Mutating a minibinder against a Pseudomonas zeta toxin domain-containing protein

The target was a zeta toxin domain-containing protein from Pseudomonas, and the binder was a 93-residue miniprotein. All structures and binding outcomes described here were computed, not measured.

Target sequence: MTVPRLRVFAGPNGSGKSTMKSAIPSHLIGIYINPDEIEKAAKDSGRLEFSDFQLEVEGDEVLGFIREHRLVRSARLDEEATNISFSSNGLNFQTVAMNSYFASVLSDFIRNKLLEDQLSFTFETVMSSDDKIAFMLKARESGYRTYLYFVATEDPDININRVRNRVAAGGHPVPTEKIIQRYGRCLSLLPVAIAASDRAYIFDNSGADLVLLAEVTDGTDLEFKVDEVPDWFMDAYVEKVSNG

Starting binder sequence: MSKDDEKKRYKLTIDEYRKLPGSSSKSPSNGEGFERSTIVSFTVESSKKGVEKLADRVLKYFEKQAKKLEKEKGKKGANLFFSVEIEELEEEE

In silico complex, binder last:
Amino acid sequence: MTVPRLRVFAGPNGSGKSTMKSAIPSHLIGIYINPDEIEKAAKDSGRLEFSDFQLEVEGDEVLGFIREHRLVRSARLDEEATNISFSSNGLNFQTVAMNSYFASVLSDFIRNKLLEDQLSFTFETVMSSDDKIAFMLKARESGYRTYLYFVATEDPDININRVRNRVAAGGHPVPTEKIIQRYGRCLSLLPVAIAASDRAYIFDNSGADLVLLAEVTDGTDLEFKVDEVPDWFMDAYVEKVSNG
Amino acid sequence: MSKDDEKKRYKLTIDEYRKLPGSSSKSPSNGEGFERSTIVSFTVESSKKGVEKLADRVLKYFEKQAKKLEKEKGKKGANLFFSVEIEELEEEE
């Protein structure tokens, strides 16, 4: 009997989630949900194909989900949402400008459908809010084994410079203020994110090489994989779980 | 290859010693006057030299945090001492 697996790639903007993903065997990644990739693909083709995620979807279900989603309402995209159409197990964006809000909503829909179907999948997140941790807990309650792959750096200035270089090479801009805010928020959530996982792999990408620092099993059993542990991990995790 | 360079599995246990109310003891050298509690434990696969370096690093980290707490919160951080125990784990074979 094969237990379904959820893998979450997490870390602040500019920490190297793509570098971490490249270090993981591709057969473990499987179905992969990245809102930025969904946004780009839908912009380039004008479509989102649910078969790319091994899903068969009812048009009324997905269109209702989009049109009633709180992000659509809060972003004032209610009218644009009515212009998204469904055909041939996919969505059409021919008359609607695809954006990060719709990509986020669609990622949410796809994750929920994969969970209902008990399919293994991987998604990427900054994890600067607790809603993704809540999703991990929901997955465990429904029988998934959950894996966290987390990457960070010692200094948000590293992240700022890496995002700046990525933007210069054509990547998405992220305001410096948000990079700093998300760096702090993401690290503050790390203990809870680890506790929500059956297995966690913690990486440092402060230097030229990605370094596996630690593994945590069953949310509590910490094993260091290095002899020299950076201060950010001591501060964000080891101290926070001590005495507790 | 020397015995000390061989990688083995170790368990590190960090204990905190907190001075009991009314105690006149200045240190937990024999445990009298202090309450002992384990605050964190973890494993590592390392050489003997590597694990001793990690133990010293972690011990110094907690000592530094206790000094910060003393400066910020007064007596809450005061009268805290720490120790680390290194236990070599048995091979699984």
């Amino acid at each position: 009997m094969t237990v379904p697996r959820l893998r979450v790639f997490a870390g602040p903007n500019g920490s190297g989630k793509s570098t971490m993903k490249s270090a993981i065997p591709s057969h473990l990644i499987g179905i992969y949900i990245n809102p930025d990739e969904i946004e780009k693909a839908a912009k380039d083709s004008g479509r989102l194909e649910f078969s790319d995620f091994q899903l068969e979807v009812e048009g009324d279900e997905v269109l209702g989900f989009i049109r009633e989603h709180r992000l659509v309402r809060s972003a004032r995209l209610d009218e644009e949402a009515t212009n998204i159409s469904f055909s041939s197990n996919g969505l059409n964006f021919q008359t609607v400008a695809m954006n990060s809000y719709f990509a986020s909503v669609l990622s949410d829909f796809i994750r929920n459908k994969l969970l209902e179907d008990q399919l293994s999948f991987t998604f990427e997140t900054v994890m600067s809010s607790d809603d993704k941790i809540a999703f991990m807990l929901k997955a465990r309650e429904s029988g998934y084994r959950t894996y966290l792959y987390f990457v960070a750096t010692e200094d948000p200035d590293i992240n700022i410079n890496r995002v700046r270089n990525r933007v210069a090479a054509g990547g998405h801009p992220v305001p410096t203020e948000k990079i700093i805010q998300r760096y702090g928020r993401c690290l503050s959530l790390l203990p809870v994110a680890i506790a929500a996982s059956d297995r966690a792999y913690i990486f440092d990408n402060s230097g030229a090489d990605l370094v596996l620092l630690a593994e945590v099993t069953d949310g509590t059993d910490l094993e260091f994989k290095v002899d020299e542990v950076p201060d950010w991990f001591m501060d964000a995790y080891v101290e926070k779980v001590s005495n507790g | 290859m020397s015995k000390d360079d061989e990688k083995k599995r170790y368990k590190l246990t960090i204990d905190e010693y907190r001075k009991l109310p009314g105690s006149s003891s200045k240190s937990p050298s024999n445990g009298e006057g202090f309450e002992r509690s384990t605050i964190v434990s973890f494993t590592v696969e390392s050489s003997k030299k590597g694990v001793e370096k990690l133990a010293d690093r972690v011990l110094k980290y907690f000592e530094k945090q206790a000094k910060k707490l003393e400066k910020e919160k007064g007596k809450k951080g005061a009268n805290l001492f720490f120790s680390v125990e290194i236990e070599e784990l048995e091979e699984e074979e």

The site lay at the C-terminal end of the target sequence: a strand (Leu222 to Phe224), a loop (Val226 to Pro230), a helix (Asp231 to Val241) and a short tail (Ser242 to Gly244). The binder met it mainly with its second strand and its helix. Below, residues numbered 222 and above are the target's, and all others are the binder's. Each mutant was compared with the parent sequence, meaning the best design up to that point.

Mutant 1 combined F42R, E45S and Y61F. The binder's Phe42 had packed on target Leu222 and Phe224, Glu45 had grazed Glu223 and Phe224, and Tyr61 had lain against Met234 and Glu239, hydrogen bonding to Asp235 and Glu239. Predicted affinity decreased sharply, and no reliable pose emerged. A charge on a hydrophobic patch and the missing tyrosine hydroxyl were both plausible causes.

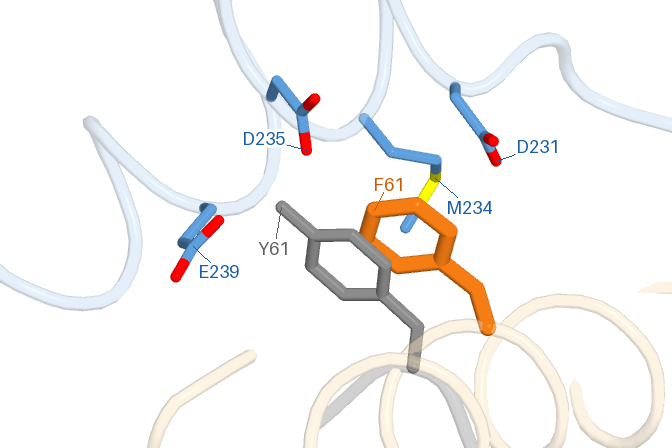
Y61F near target Met234, Asp235 and Glu239, with the old side chain gray, the new one orange and target residues blue. The close-ups each come from a single predicted structure, whose polar contacts are dashed; the text counts only contacts that most of the models share.

Mutant 2 carried L54A and R57A. Leu54 had rested on target Phe224 and Asp227, while Arg57 had formed a salt bridge with Asp231 and a hydrogen bond to the Val229 backbone. The pair came out far behind in the prediction, with its placement uncertain. Alanine was probably too short for either role.

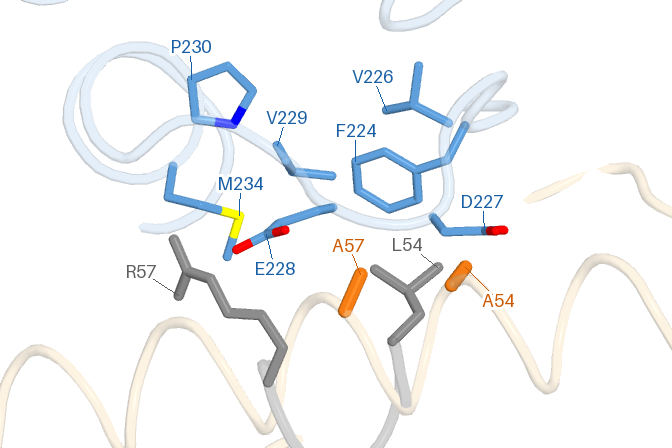
L54A and R57A beside target Phe224, Asp227, Val229 and Met234.

Mutant 3 paired E16Y with S46D. Glu16 had only brushed target Asn243, and Ser46 had hydrogen bonded to Asp227. The mutations were predicted to weaken binding greatly, and the complex could not be modelled with confidence. Asp46 may have been repelled by Asp227, although the tyrosine could also have contributed.

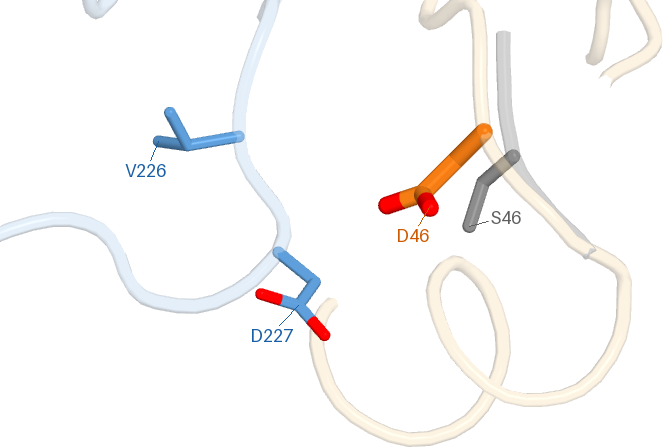
S46D next to target Val226 and Asp227.

Mutant 4 introduced K53R, Y61S and Q65M. Lys53 had been salt-bridged to target Glu228, Tyr61 had engaged Met234, Asp235 and Glu239, and Gln65 had hydrogen bonded to Glu239. Predicted affinity fell steeply. Arg53 and Met65 hardly reached the target, and Ser61 kept only a hydrogen bond to Glu239. Phe62 gained packing on Glu239, but this apparently could not offset the lost ring and salt bridge.

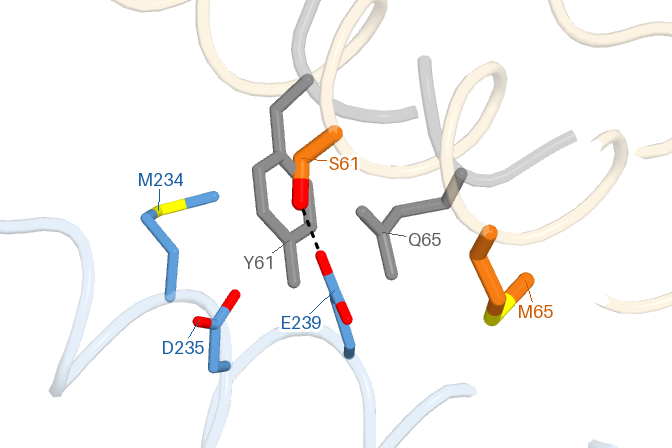
Y61S and Q65M facing target Met234, Asp235 and Glu239.

Mutant 5 comprised V40L, K64R and Q65K. Val40 had packed on target Ser242, Lys64 had lacked a steady partner, and Gln65 had packed on and hydrogen bonded to Glu239. This mutant came out ahead in the prediction and became the parent sequence. Leu40 reached Val238 as well as Ser242, and Arg64 formed a salt bridge with Asp231. Lys65 only skimmed Asp235 and Glu239, while Glu45 sat near the like-charged Glu223. The added hydrophobic contact and ion pair likely outweighed these drawbacks, though neither was tested alone.

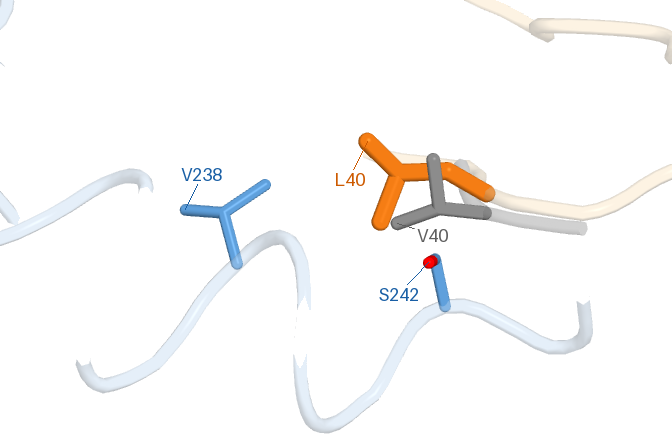
V40L with target Val238 and Ser242.

Mutant 6 made T43N, F62H and R64L. Thr43 had paired through its backbone with target Leu222 and Phe224, Phe62 had packed on Ser242, and Arg64 had bridged to Asp231. A large decrease in predicted affinity followed. Asn43 preserved the strand pairing and His62 hydrogen bonded to Ser242, but Leu64 found no lasting partner. Leu40, Lys53 and Leu54 also lost packing on Val238, Glu228 and Phe224, respectively, suggesting a broadly looser fit.

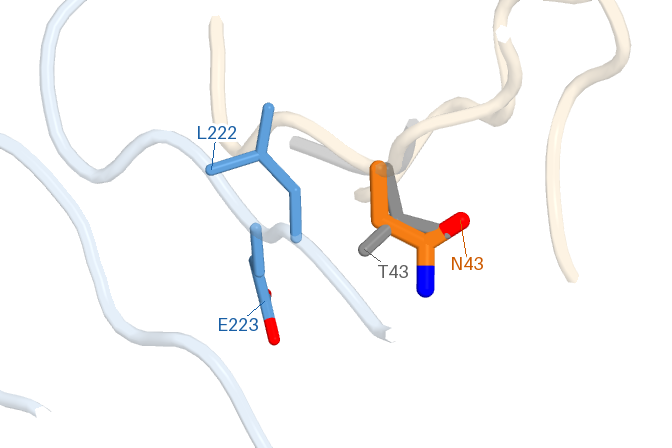
T43N alongside target Leu222 and Glu223.

Mutant 7 joined I39F and G50I. Ile39 had packed on target Asn243 and shared a backbone hydrogen bond with it, and Gly50 had scarcely touched Asp227. Predicted affinity decreased. Phe39 spread over Ser242 to Gly244, Ile50 pressed on Asp227, Phe62 reached Val238, and Lys65 bridged to Glu239. However, Arg9 lost a salt bridge with Glu223, Val44 left Phe224, and Ser46 released Asp227. The extra bulk may have shifted the binder strand.

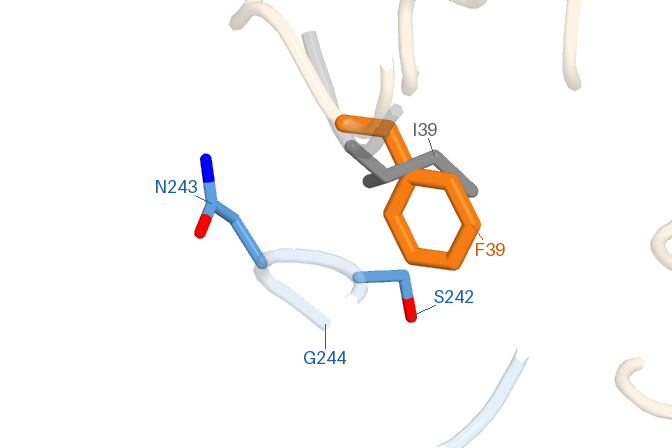
I39F beside target Ser242, Asn243 and Gly244.

Mutant 8 contained L40G and F42I. Leu40 had covered target Val238 and Ser242, and Phe42 had covered Leu222 and Phe224. The prediction placed it far behind the parent sequence, without a dependable pose. Both mutations removed hydrophobic bulk, and glycine may also have destabilized the strand.

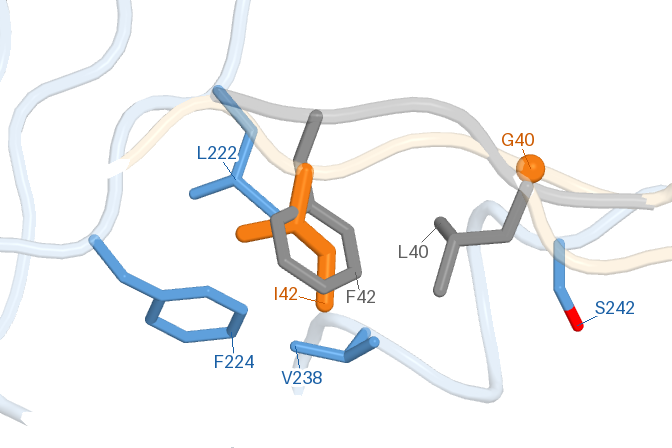
L40G and F42I, laid onto the parent's pose, with target Leu222, Phe224, Val238 and Ser242.

Mutant 9 grouped I39H, F42I and V58K. Ile39 had contacted target Asn243, Phe42 had sat on Leu222 and Phe224, and Val58 had packed on Met234. Binding was predicted to weaken severely, and no trustworthy pose was found. Isoleucine may have been a poor substitute for the ring, and lysine at 58 would have brought charge to a nonpolar contact.

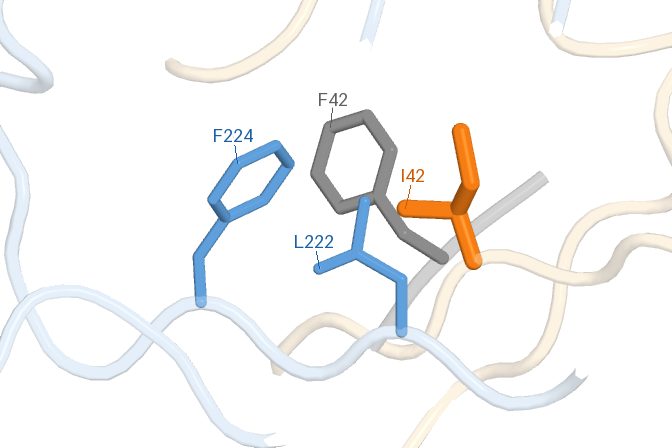
F42I opposite target Leu222 and Phe224.

Mutant 10 brought together R9E, K53R and Y61D. Arg9 and Lys53 had formed salt bridges with target Glu223 and Glu228, respectively, and Tyr61 had packed on Met234 and Glu239 and hydrogen bonded to Asp235. Predicted affinity dropped heavily. Arg53 kept its bridge, but Glu9 now faced Glu223 and Asp61 faced Glu239. Repulsion from this acidic surface was a likely cause, along with the lost ring and the packing that Leu40 and Leu54 gave up on Val238 and Phe224.

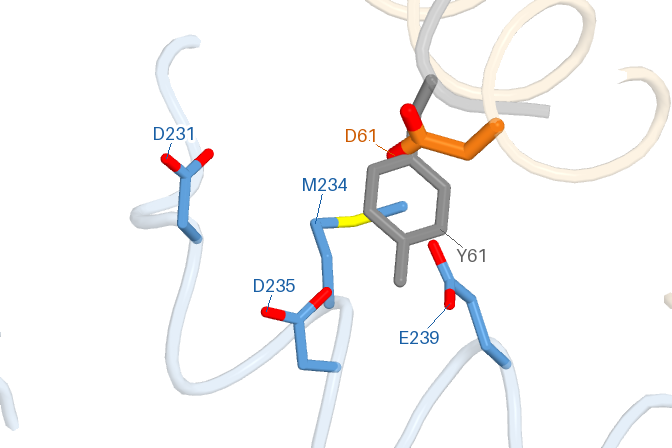
Y61D near target Asp231, Met234, Asp235 and Glu239.

Mutant 11 consisted of E45L, L54R and Y61L. Glu45 had been close to target Glu223, Leu54 had packed on Phe224 and Asp227, and Tyr61 had contacted Met234, Asp235 and Glu239. It came out far behind in the prediction, and its pose was unresolved. Any relief of repulsion at 45 was presumably outweighed by placing arginine against Phe224, losing the tyrosine, or both.

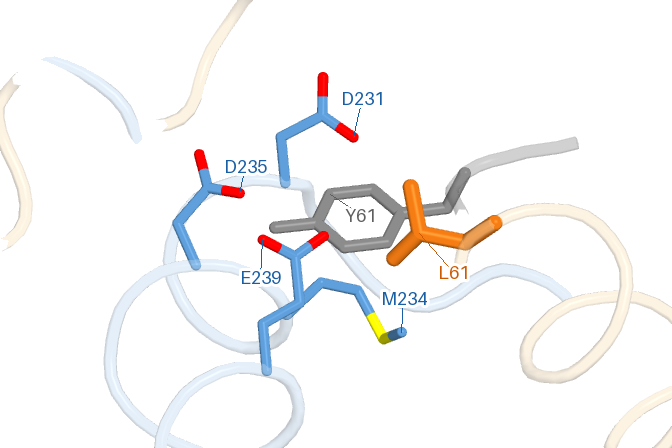
Y61L among target Met234, Asp235 and Glu239.

Mutant 12 combined L40F, F42L and R64Y. Leu40 had lain on target Val238 and Ser242, Phe42 on Leu222 and Phe224, and Arg64 had paired with Asp231. These were predicted to weaken binding drastically, leaving no credible pose. Positions 40 and 42 stayed hydrophobic, so their shape may have mattered, but tyrosine also removed the charge at 64.

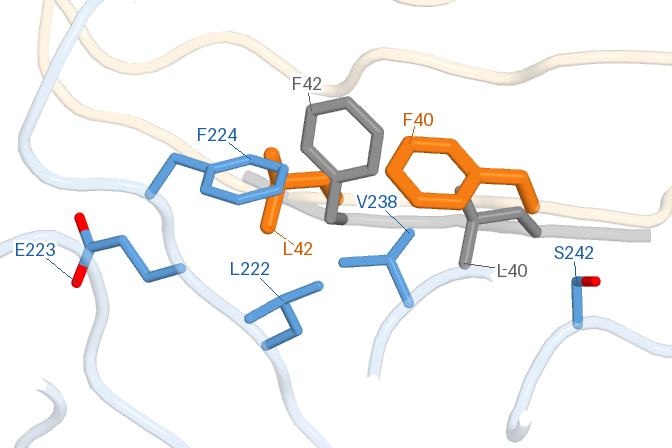
L40F and F42L, laid onto the parent's pose, with target Leu222, Phe224, Val238 and Ser242.

Mutant 13 carried L40M, F42V and S46Y. Leu40 had touched target Val238 and Ser242, Phe42 had touched Leu222 and Phe224, and Ser46 had hydrogen bonded to Asp227. Predicted affinity decreased greatly. Met40 reached Phe224 and Val238, Val42 lay along Leu222 to Phe224, and Tyr46 packed on Val226 and Asp227, hydrogen bonding to the Val226 backbone. Lys53 lost packing on Glu228, and Leu54 on Asp227. The contacts did not clearly explain so large a decrease.

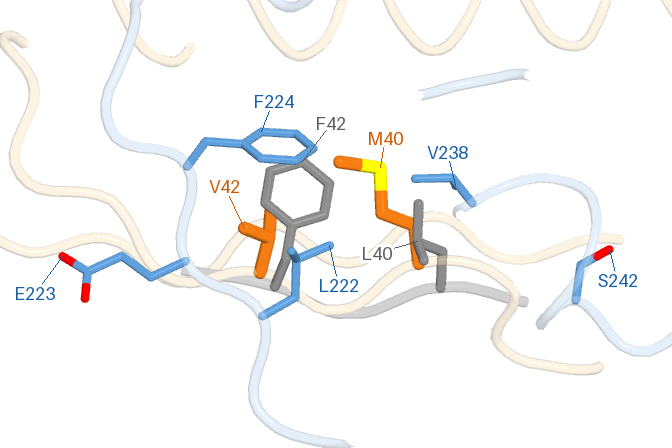
L40M and F42V against target Leu222, Phe224, Val238 and Ser242.

Mutant 14 introduced I39A, V44D and E45K. Ile39 had packed on target Asn243, Val44 on Phe224, and Glu45 had neighboured Glu223. The mutant came out behind in the prediction. Ala39 kept only its backbone bond, Asp44 approached the like-charged Asp227, Lys45 formed no salt bridge, and Leu40 lost Val238. New hydrogen bonds from Thr38 to Asn243 and Thr43 to Glu223 apparently did not repay the lost packing and added repulsion.

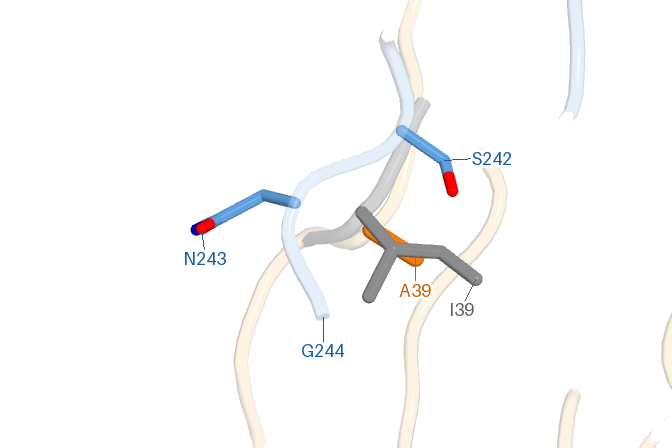
I39A by target Ser242, Asn243 and Gly244.

Mutant 15 paired K7P with S46N. Lys7, in a binder loop, had made no steady target contact, and Ser46 had hydrogen bonded to target Asp227. Predicted affinity increased, and this became the parent sequence. Pro7 made no steady contact either and Asn46 only grazed Asp227, but Lys53 now packed on Asp227 and bridged to it as well as to Glu228. The mutation at 46 may have freed Asp227 for the lysine, though an effect of proline on the loop could not be excluded.

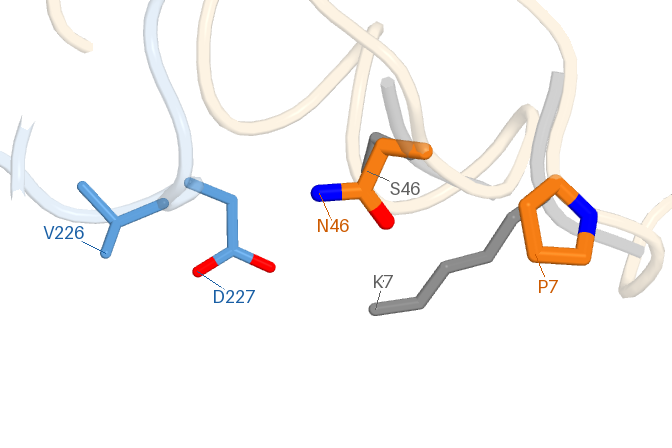
K7P and S46N, shown with target Val226 and Asp227.

Mutant 16 made S47T and K76E, at binder loop positions with no persistent target contact. Predicted affinity was essentially unchanged, and the parent sequence was kept. Neither new residue engaged the target, which probably explained the tolerance.

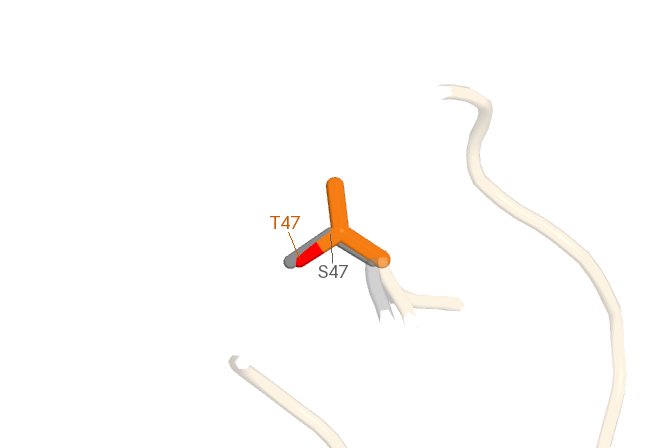
S47T, with no target residue close enough to be drawn.

Mutant 17 comprised G50R, R57L and Y61H. Gly50 had lightly touched target Asp227, Arg57 had held Asp231 and the Val229 backbone, and Tyr61 had engaged Met234, Asp235 and Glu239. The set was predicted to weaken binding substantially and gave no convincing pose. Leucine could not make arginine's polar bonds, histidine lacked tyrosine's reach, and Arg50 may have crowded the target loop.

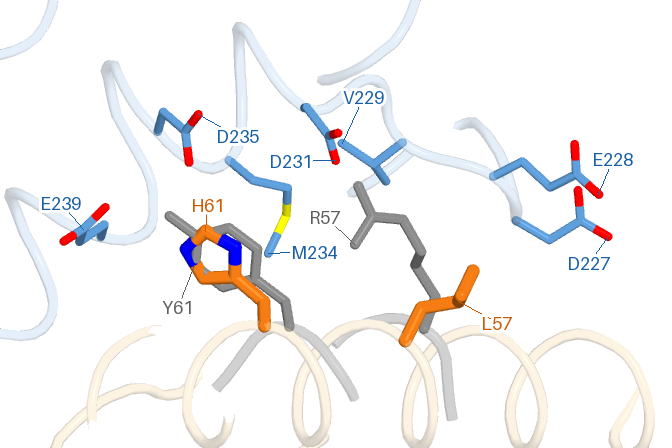
R57L and Y61H facing target Val229, Asp231, Met234, Asp235 and Glu239.

The best design overall was mutant 15, carrying K7P, V40L, S46N, K64R and Q65K. It came out ahead of the starting binder in the prediction, with a confidently modelled interface.

Final binder sequence: MSKDDEPKRYKLTIDEYRKLPGSSSKSPSNGEGFERSTILSFTVENSKKGVEKLADRVLKYFERKAKKLEKEKGKKGANLFFSVEIEELEEEE

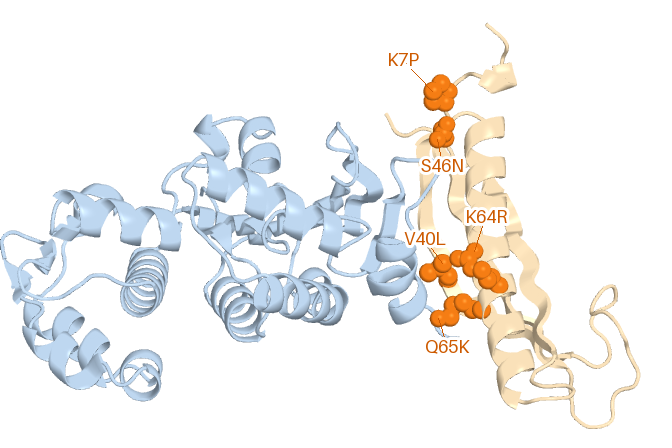
The final complex, with the target pale blue, the binder pale orange and side chains that differ from the start as orange spheres.

Since mutations always came in groups, the preferences at single positions remained inferences. The predictions favored a binder strand whose backbone paired with target Leu222 and Phe224 at position 43, and with Asn243 at 39. They favored hydrophobic side chains over the nonpolar patches: Phe42 on Leu222 and Phe224, Val44 and Leu54 on Phe224, Val58 on Met234, and Leu40 on Val238, with Phe62 against Ser242. Tyr61 supplied both a ring for Met234 and a hydroxyl for Asp235. The target's acidic residues were best met by positive charges, with Lys53 at Asp227 and Glu228, and Arg57 and Arg64 at Asp231. A small, neutral, polar residue suited position 46.

The predictions disfavored every mutant that replaced Phe42 or Tyr61, even with similar residues. They also went against designs with acids at 9, 44, 46 or 61, positive charges at the hydrophobic positions 42, 54 or 58, or a large side chain in place of Gly50.